# Side-chain chemistry at the interface of a minibinder and a bacterial ester cyclase

The starting design is a 63-residue minibinder that lays a short strand and two helices against a bacterial ester cyclase.

Target sequence: MTPEEENLGNRSHKEWLEGHNPDIVDEIYAEDCVIYGNHMPRAIRFGREGFKAYGAGLYTAFPDMKIHHDMVVTEEDGQYQMVFWTFTGTHLGPMGQIPPTGRKVSMSGIDVFRVADGEIKELYLAQDALGLMQQLGVIPG

Starting design: MKVTLDKNDERDREIAKLMHELPRVASIDPEAYRSHAKIDYEVEKLKEELRRLVEERIRRMLQ

Here is the predicted structure of the unmutated complex.
Amino acid sequence: MTPEEENLGNRSHKEWLEGHNPDIVDEIYAEDCVIYGNHMPRAIRFGREGFKAYGAGLYTAFPDMKIHHDMVVTEEDGQYQMVFWTFTGTHLGPMGQIPPTGRKVSMSGIDVFRVADGEIKELYLAQDALGLMQQLGVIPG
Amino acid sequence: MKVTLDKNDERDREIAKLMHELPRVASIDPEAYRSHAKIDYEVEKLKEELRRLVEERIRRMLQ
């Protein structure tokens, strides 16, 4: 994995999501990318456009969102990079049918990126969505 | 903290194996498998084990 390829996940979090710039997705994700997560809507599973909409949903709900990289694990002679991250934000915009609660949240998760030919080909996302909903007061904690 | 896994280290190979398994489990269609709860449980198990192994790997690197 080249140094530029190792930085694609960071660009995805910092430039796209924290920066509110969906054009980054077209630069760093493959056109036929696969994006998957245990709590992610299946409608965004394939391709850039669904994932742009997912990201816009995040920074609409949490305009001050930050993704901190706690640990980054890269394969020496492979295509995979794993990022342990912590998401923080304030719920200041609508999230689907959930109106803004004004609550501050912190959520941990893991991204596993498969990178080839200078592009993210696959992203697998595992996150604590239950804990997030509890922090927002939407379900019992 | 950044870690590059050594393909010649047995413990690093175990981390790589589990890192590859997370996409497989996360991609399971809930309708074709048992339920969302079962898939969430398997994902949480993998996430916890990966965190434990990577934290130990970092501790070894820092000693």

The binder's strand pairs, backbone to backbone, with the target strand running from Asp70 to Thr74. Its first helix crosses the target's sheet from Glu75 and Tyr80 toward Tyr124 and Tyr36. Its second helix covers target Ala126, Ile110, Met82, Phe84 and Met71. Every structure and binding effect described here is inferred by computation, not observed in an experiment. Each trial mutates the best design so far and is compared with it.

## Trial 1: M19R

Met19, in the binder's first helix, rests against target Glu75, Met82 and Val112. M19R brings a large predicted loss, and the starting design is retained. The variant has no reliable modelled pose, so its contacts cannot be read. Possibly this design cannot accommodate a charge beside the nonpolar Met82 and Val112.

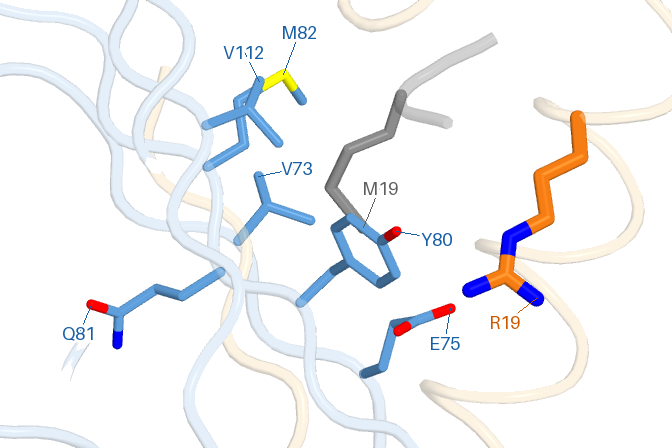
M19R laid onto the earlier pose near target Glu75, Met82 and Val112, with the old side chain gray, the new one orange and target residues blue. Each close-up shows one of several predicted models, with close polar atoms joined by dashes; only those that persist from model to model count as bonds in the text.

## Trial 2: M19R+S27T

The same mutation of Met19 is paired with one at Ser27, which touches target Tyr36 from farther along the first helix. The variant is expected to be a much weaker binder and is set aside. Its placement is again uncertain. M19R alone is enough for such a loss, so little can be said about threonine at position 27.

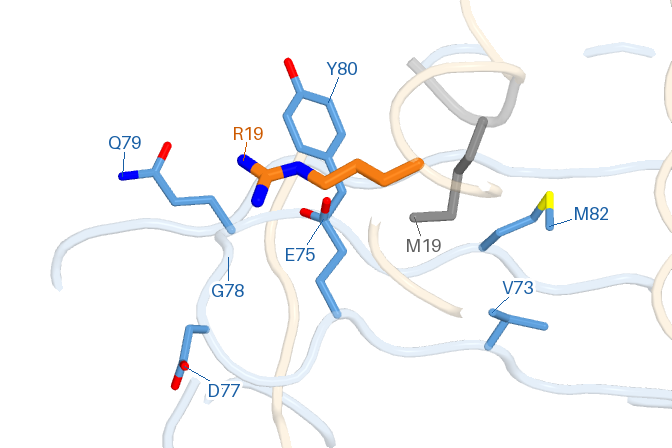
M19R, laid onto the earlier pose, with target Glu75, Tyr80 and Met82.

## Trial 3: E55T

Glu55, in the binder's second helix, lies against target Met71. With E55T, predicted binding is essentially unchanged, and glutamate stays. The shorter threonine only grazes Met71, while binder Val3 picks up target Val73. The glutamate's contact seems to contribute little.

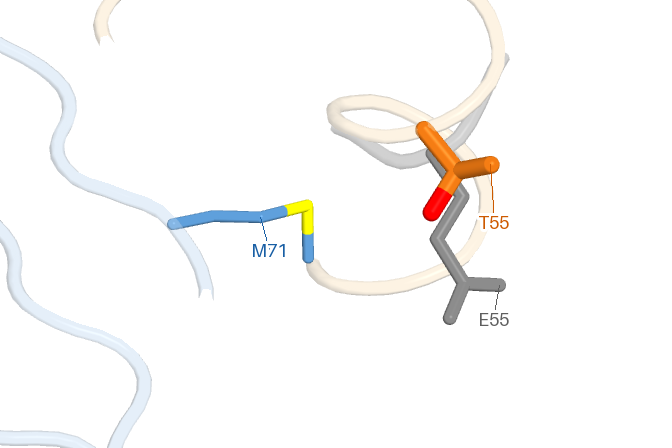
E55T beside target Met71.

## Trial 4: R51D+I58M

Both mutations fall in the second helix, where Arg51 packs against target Met71 and Phe84, and Ile58 against Met71. The predicted loss is large, and neither is kept. Met58 still reaches Met71, but Asp51 only brushes target Phe84 and Ile110, and the first helix's contacts rearrange. Aspartate lacks arginine's long hydrocarbon stem and puts a charge near nonpolar residues. That is a plausible cause, although the two mutations are not separated.

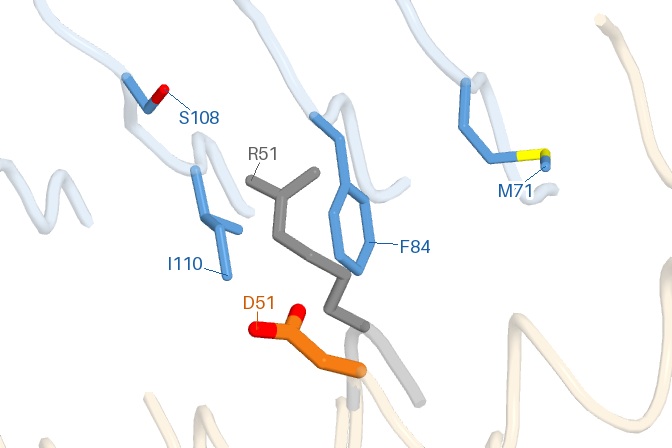
R51D with target Met71, Phe84, Ser108 and Ile110.

## Trial 5: P23G

Pro23 sits within the first helix, touching target Val112 and Tyr124. P23G improves predicted binding and becomes the best design so far. Glycine hardly meets Tyr124, and binder Leu22 loses target Val112. Elsewhere, binder Asp29 forms a salt bridge with target Arg42, and binder Asp40 meets target His39. Proline constrains the backbone and cannot donate a helical hydrogen bond, so its removal may let the binder settle into these more distant contacts.

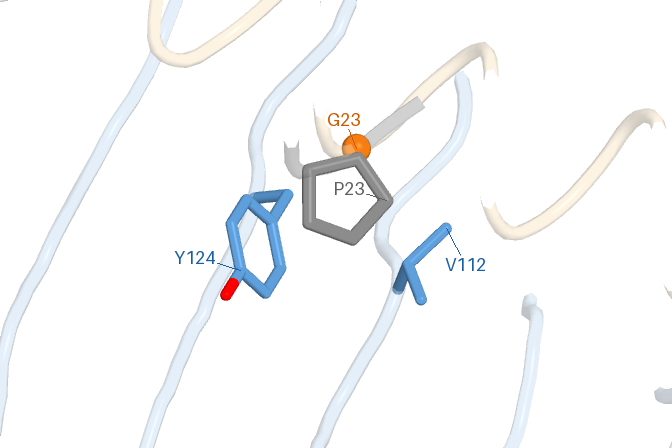
P23G near target Val112 and Tyr124.

## Trial 6: A16M

Ala16, in the first helix, is only just within reach of target Glu75. A16M gives no appreciable predicted gain or loss and is not adopted here. Methionine does pack against Glu75, but a nonpolar contact with a charged side chain probably offers little.

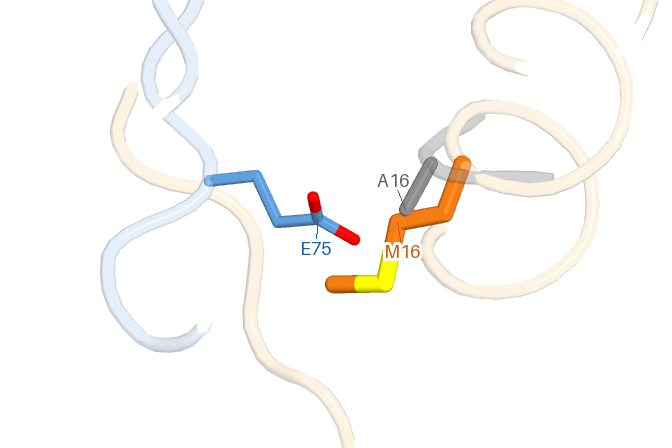
A16M beside target Glu75.

## Trial 7: M19R

M19R is now made in the design carrying Gly23, where Met19 contacts target Glu75, Tyr80, Met82 and Val112. Predicted binding is sharply reduced, so methionine remains. No dependable pose emerges. Whatever freedom Gly23 provides appears insufficient to accommodate arginine on this patch.

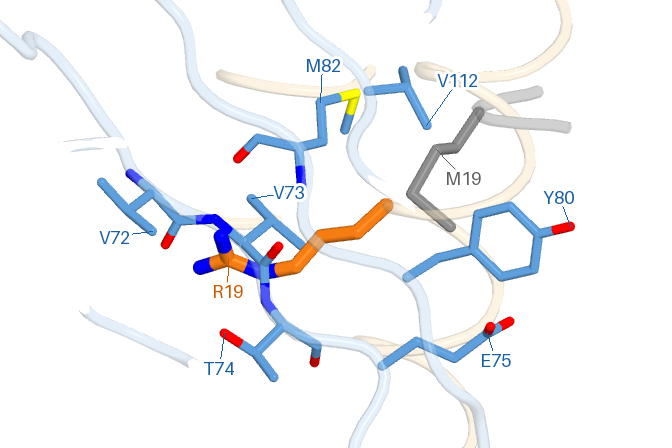
M19R, laid onto the earlier pose, among target Glu75, Tyr80, Met82 and Val112.

## Trial 8: A16M+A26L

Two alanines of the first helix are enlarged. Ala16 skims target Glu75, and Ala26 makes a backbone hydrogen bond with target Gly37. The result is expected to be a stronger binder and becomes the best design so far, carrying both mutations alongside Gly23.

Met16 packs against Glu75. Leu26 keeps the backbone bond and nestles among target Gly37, Asn38, Tyr124, Leu125 and Ala126, while binder Glu31 gains a salt bridge with target Arg42. Since A16M alone is neutral, the gain probably comes from leucine filling space that alanine leaves empty, though A26L is not tested alone.

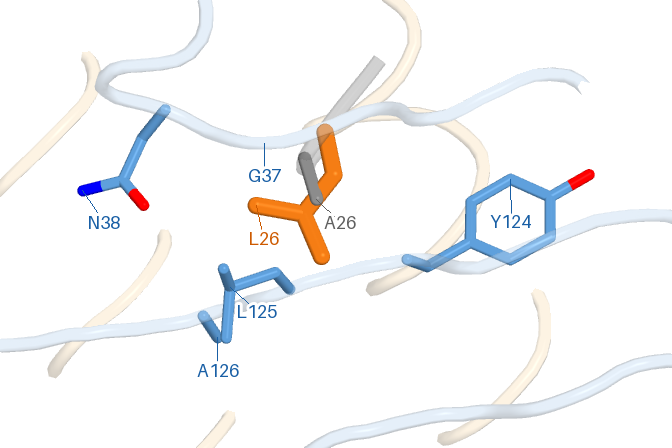
A26L among target Gly37, Asn38, Tyr124, Leu125 and Ala126.

## Trial 9: V54R

Val54, in the second helix, covers a nonpolar patch made of target Met71, Val73 and Phe84. A large predicted loss follows from V54R, which is discarded. Arginine reaches Met71 and Phe84 but misses Val73. Binder Val3 also loses Val73, and Leu26 loses its bond to target Gly37. A long, charged side chain likely fits this patch poorly and disturbs the seating of the binder.

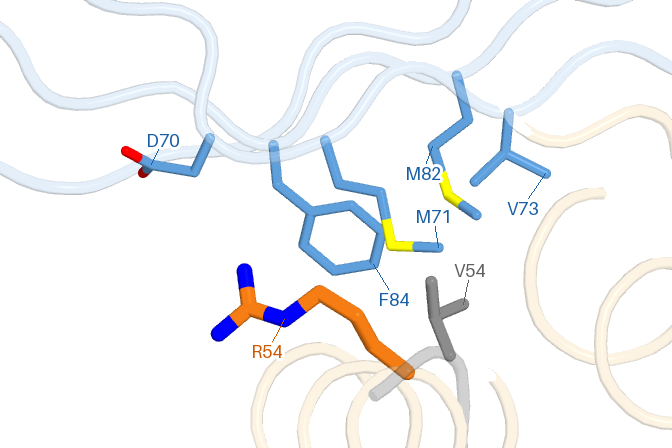
V54R with target Met71, Val73, Met82 and Phe84.

## Trial 10: K47M

From the second helix, Lys47 hydrogen-bonds to the backbone of target Ser108 and lies along Ile110 and Ala126. K47M leaves predicted binding about where it was, and lysine is retained. Methionine gives up the hydrogen bond but packs against target Gly109, Ile110 and Ala126. The position seems to rely more on a long hydrocarbon stem than on a charged tip.

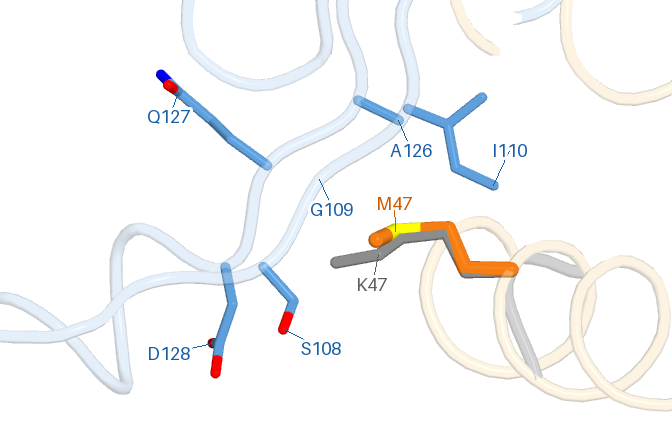
K47M with target Ser108, Gly109, Ile110 and Ala126.

## Trial 11: M19R

M19R is made in the design containing Met16, Gly23 and Leu26, where Met19 still touches target Glu75, Tyr80, Met82 and Val112. This time predicted binding is about unchanged, and Met19 stays. Arginine forms a salt bridge with Glu75 and lays its stem on Tyr80, Met82 and Val112, but binder His20 loses both Glu75 and Tyr80. One set of contacts is apparently traded for another. The added anchorage of this design, perhaps from Leu26, may explain why arginine is now tolerated.

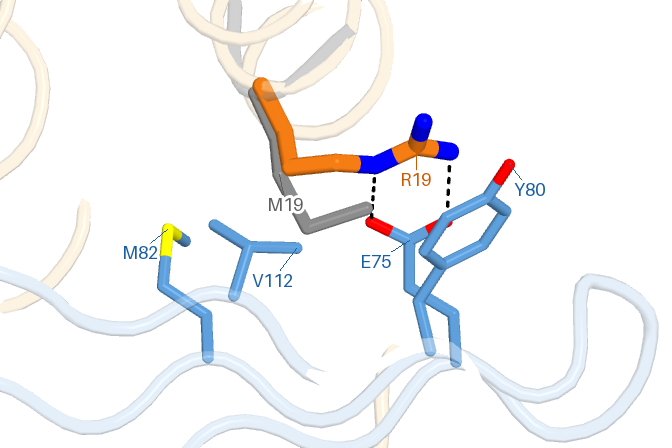
M19R with target Glu75, Tyr80, Met82 and Val112.

## Trial 12: L22R

Leu22 projects from the first helix onto target Ile110 and Ala126. The L22R variant is expected to be a far weaker binder and is dropped. Arginine turns elsewhere, hydrogen-bonding to target Tyr80, pairing with Glu122 and touching Tyr124, while coming close to the like-charged Arg114. Binder Met19 also loses target Glu75 and Val112. The new polar contacts apparently cannot make up for the lost nonpolar packing.

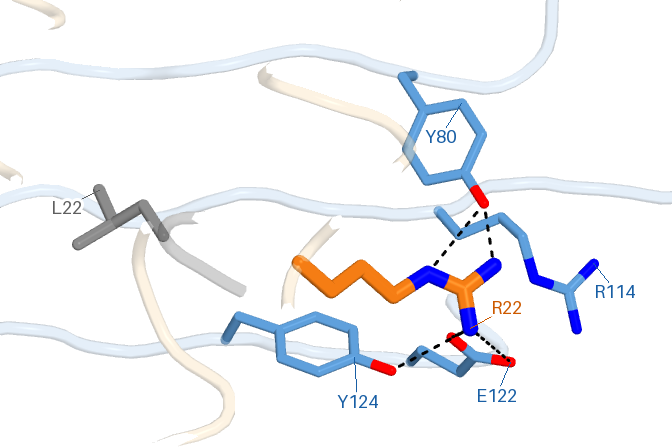
L22R, with the old binder laid onto the new pose, near target Tyr80, Arg114, Glu122 and Tyr124.

## Trial 13: K17R+M19R

In the first helix, Lys17 has no lasting contact with the target, whereas Met19 lies on target Glu75, Tyr80, Met82 and Val112. Replacing both with arginine makes little difference to predicted binding, and neither mutation is kept. Arg17 stays clear of the target. Arg19 again pairs with Glu75 as binder His20 loses its contacts, which supports the trade suggested by trial 11.

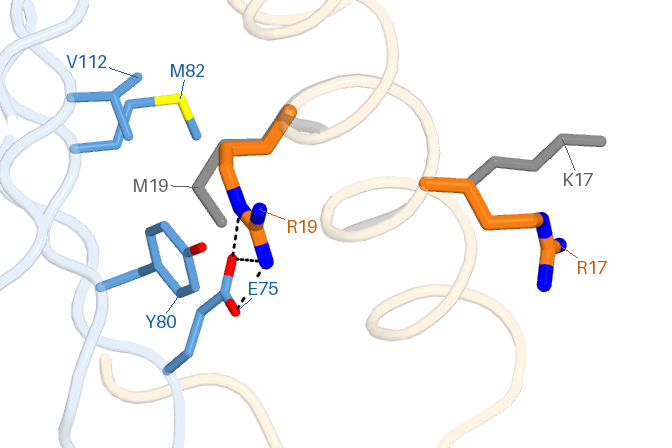
K17R+M19R, with target Glu75, Tyr80, Met82 and Val112.

## Trial 14: M1N

Met1 begins the binder's strand and makes a backbone hydrogen bond with target Val72. Predicted binding holds steady with M1N, which is not carried forward. Asparagine makes the same bond, as one would expect of an interaction that does not use the side chain.

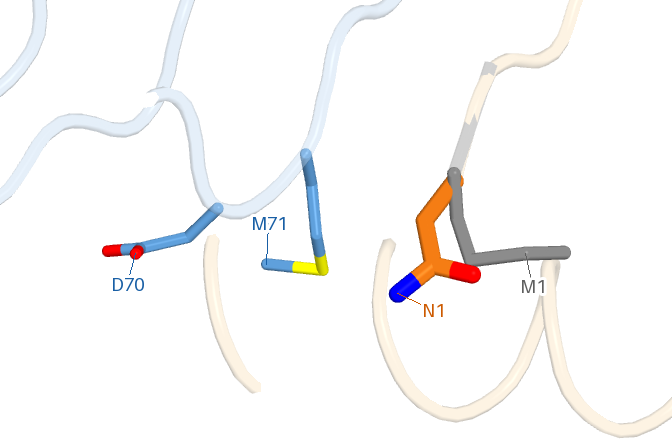
M1N near target Asp70 and Met71.

## Trial 15: E44A

Glu44, in the second helix, touches target Asp128, bringing two negative charges together. E44A is expected to bind about as well, so glutamate remains. Alanine makes no persistent contact. Either the repulsion is mild, or relieving it is offset by the lost packing.

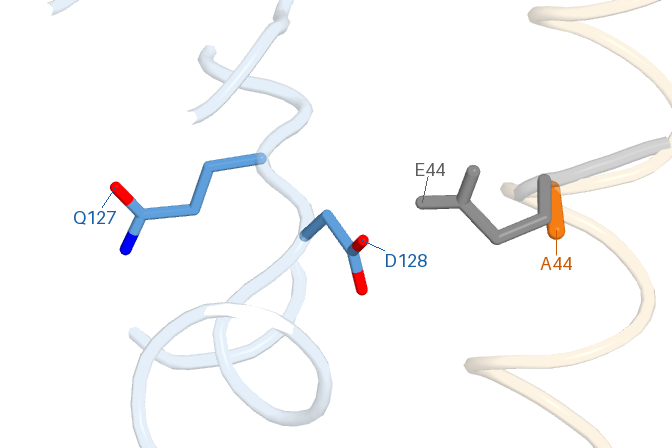
E44A near target Gln127 and Asp128.

## Trial 16: L26Y

Leu26 is bonded through its backbone to target Gly37 and packs against Gly37, Asn38, Tyr124, Leu125 and Ala126. L26Y greatly reduces predicted binding, and leucine is kept. Tyrosine reaches target Tyr36 and hydrogen-bonds to the backbone of Leu125, but loses Ala126 and the Gly37 bond. Binder Leu22 also comes off target Ile110 and Ala126. The site seems to have room for more than alanine, but a rigid phenol ring may prop the helix out of place.

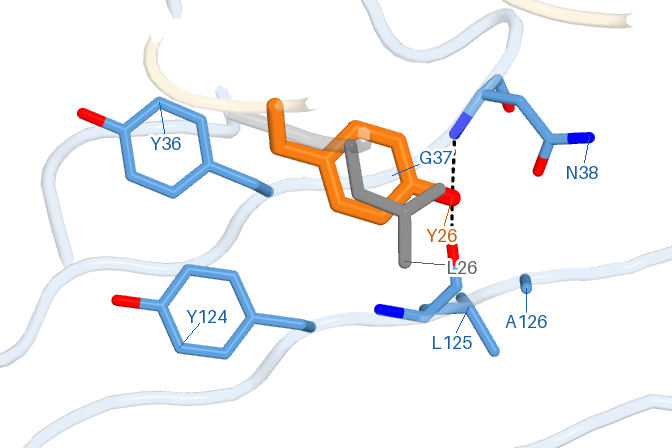
L26Y among target Tyr36, Gly37, Asn38, Tyr124, Leu125 and Ala126.

## Trial 17: E31K

Glu31, in the loop between the binder's helices, packs against target Arg42 and forms a salt bridge with it. Reversing the charge leaves predicted binding much the same, and the mutation is not adopted. Lysine has no stable target contact, and binder Leu26 loses its bond to target Gly37. The salt bridge appears dispensable, perhaps because binder Asp29 also pairs with Arg42.

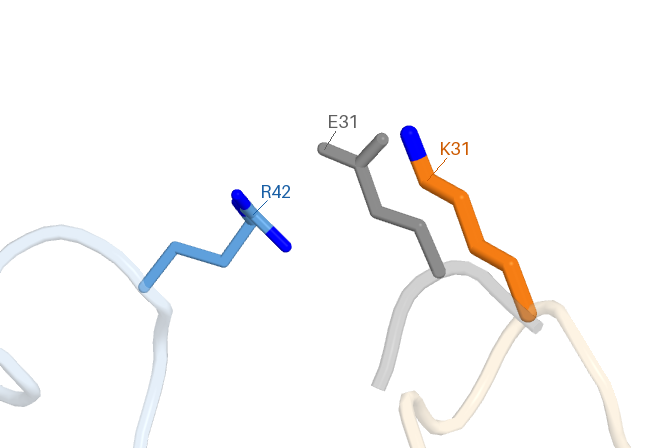
E31K near target Arg42.

## Trial 18: V3A+V54I

Val3, in the binder's strand, makes backbone bonds with target Val72 and Thr74 and touches Val73. Val54 meets Val73 from the second helix, along with target Met71 and Phe84. Together the mutations give a predicted loss, and both valines stay. Ala3 preserves the strand pairing but loses Val73, while Ile54 keeps the same partners as valine. Binder Lys7 loses its salt bridge with target Asp77, and Leu50 loses target Ile110. Thinner packing at position 3 or crowding at 54 could be responsible.

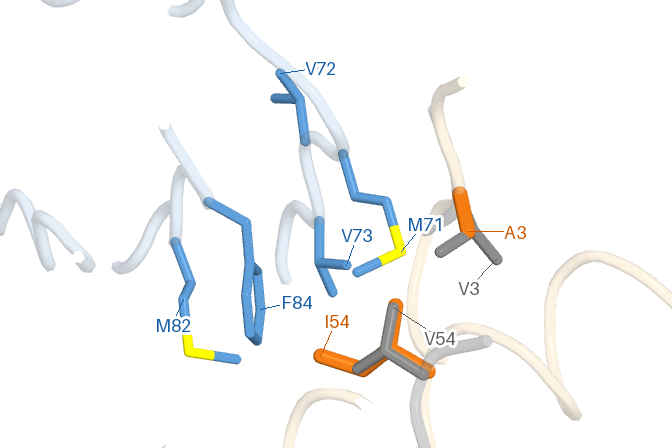
V3A+V54I with target Met71, Val72, Val73, Met82 and Phe84.

## Trial 19: K47R+L50K

Both mutations lie in the second helix. Lys47 bonds to the backbone of target Ser108 and rests on Ile110 and Ala126, while Leu50 covers target Met82, Phe84 and Ile110. The predicted loss is large, and the variant is set aside. The binder shifts, with Arg47 moving to target Asn38 and its backbone, and Lys50 finding no steady partner. Putting a charge on Leu50's nonpolar patch is a likely cause, but K47R may also contribute.

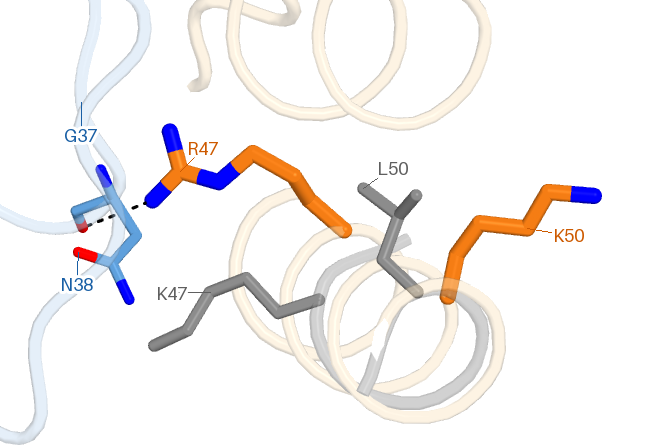
K47R+L50K, with the old binder laid onto the new pose, near target Gly37 and Asn38.

## The best design and what the target favors

The best design overall is that of trial 8, A16M+P23G+A26L relative to the start. It is expected to be a much stronger binder than the starting design, and its interface is modelled with confidence.

Final design: MKVTLDKNDERDREIMKLMHELGRVLSIDPEAYRSHAKIDYEVEKLKEELRRLVEERIRRMLQ

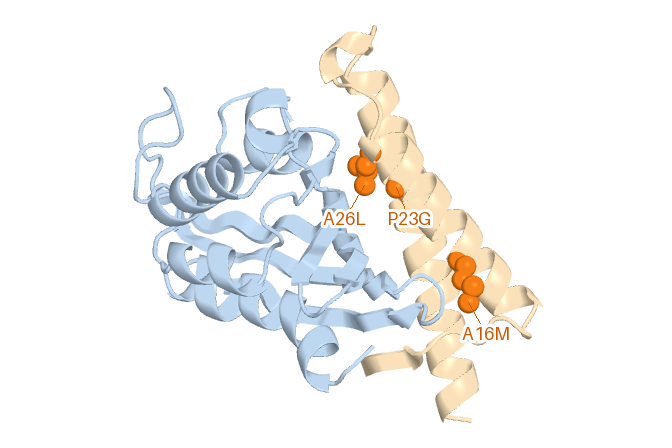
The whole final complex, with the target pale blue, the binder pale orange and side chains that differ from the start shown as orange spheres.

The predictions favor a binder that pairs a strand with target Val72 and Thr74 and covers the neighboring sheet with well-fitted nonpolar side chains. In the first helix, that means leucine at 22 over target Ile110 and Ala126, glycine rather than proline at 23, and leucine at 26 between target Gly37 and Tyr124 to Ala126. Methionine is the dependable choice at 19, where arginine is tolerated only after Met16 and Leu26 are in place and brings no predicted gain.

In the second helix, the predictions favor valine at 54 over target Met71, Val73 and Phe84, and a long stem, lysine or methionine, at 47. Leu50 and Arg51, and Val3 in the strand, also seem worth preserving, although each is changed only alongside another mutation.

Binder positions 1, 16, 17, 31, 44 and 55 accept the substitutions tried with little predicted effect. The changes to avoid are arginine at 22 or 54, tyrosine at 26, and probably lysine at 50 or aspartate at 51. On this target, nonpolar side chains of the fitting size appear to matter more to predicted binding than added salt bridges or hydrogen bonds.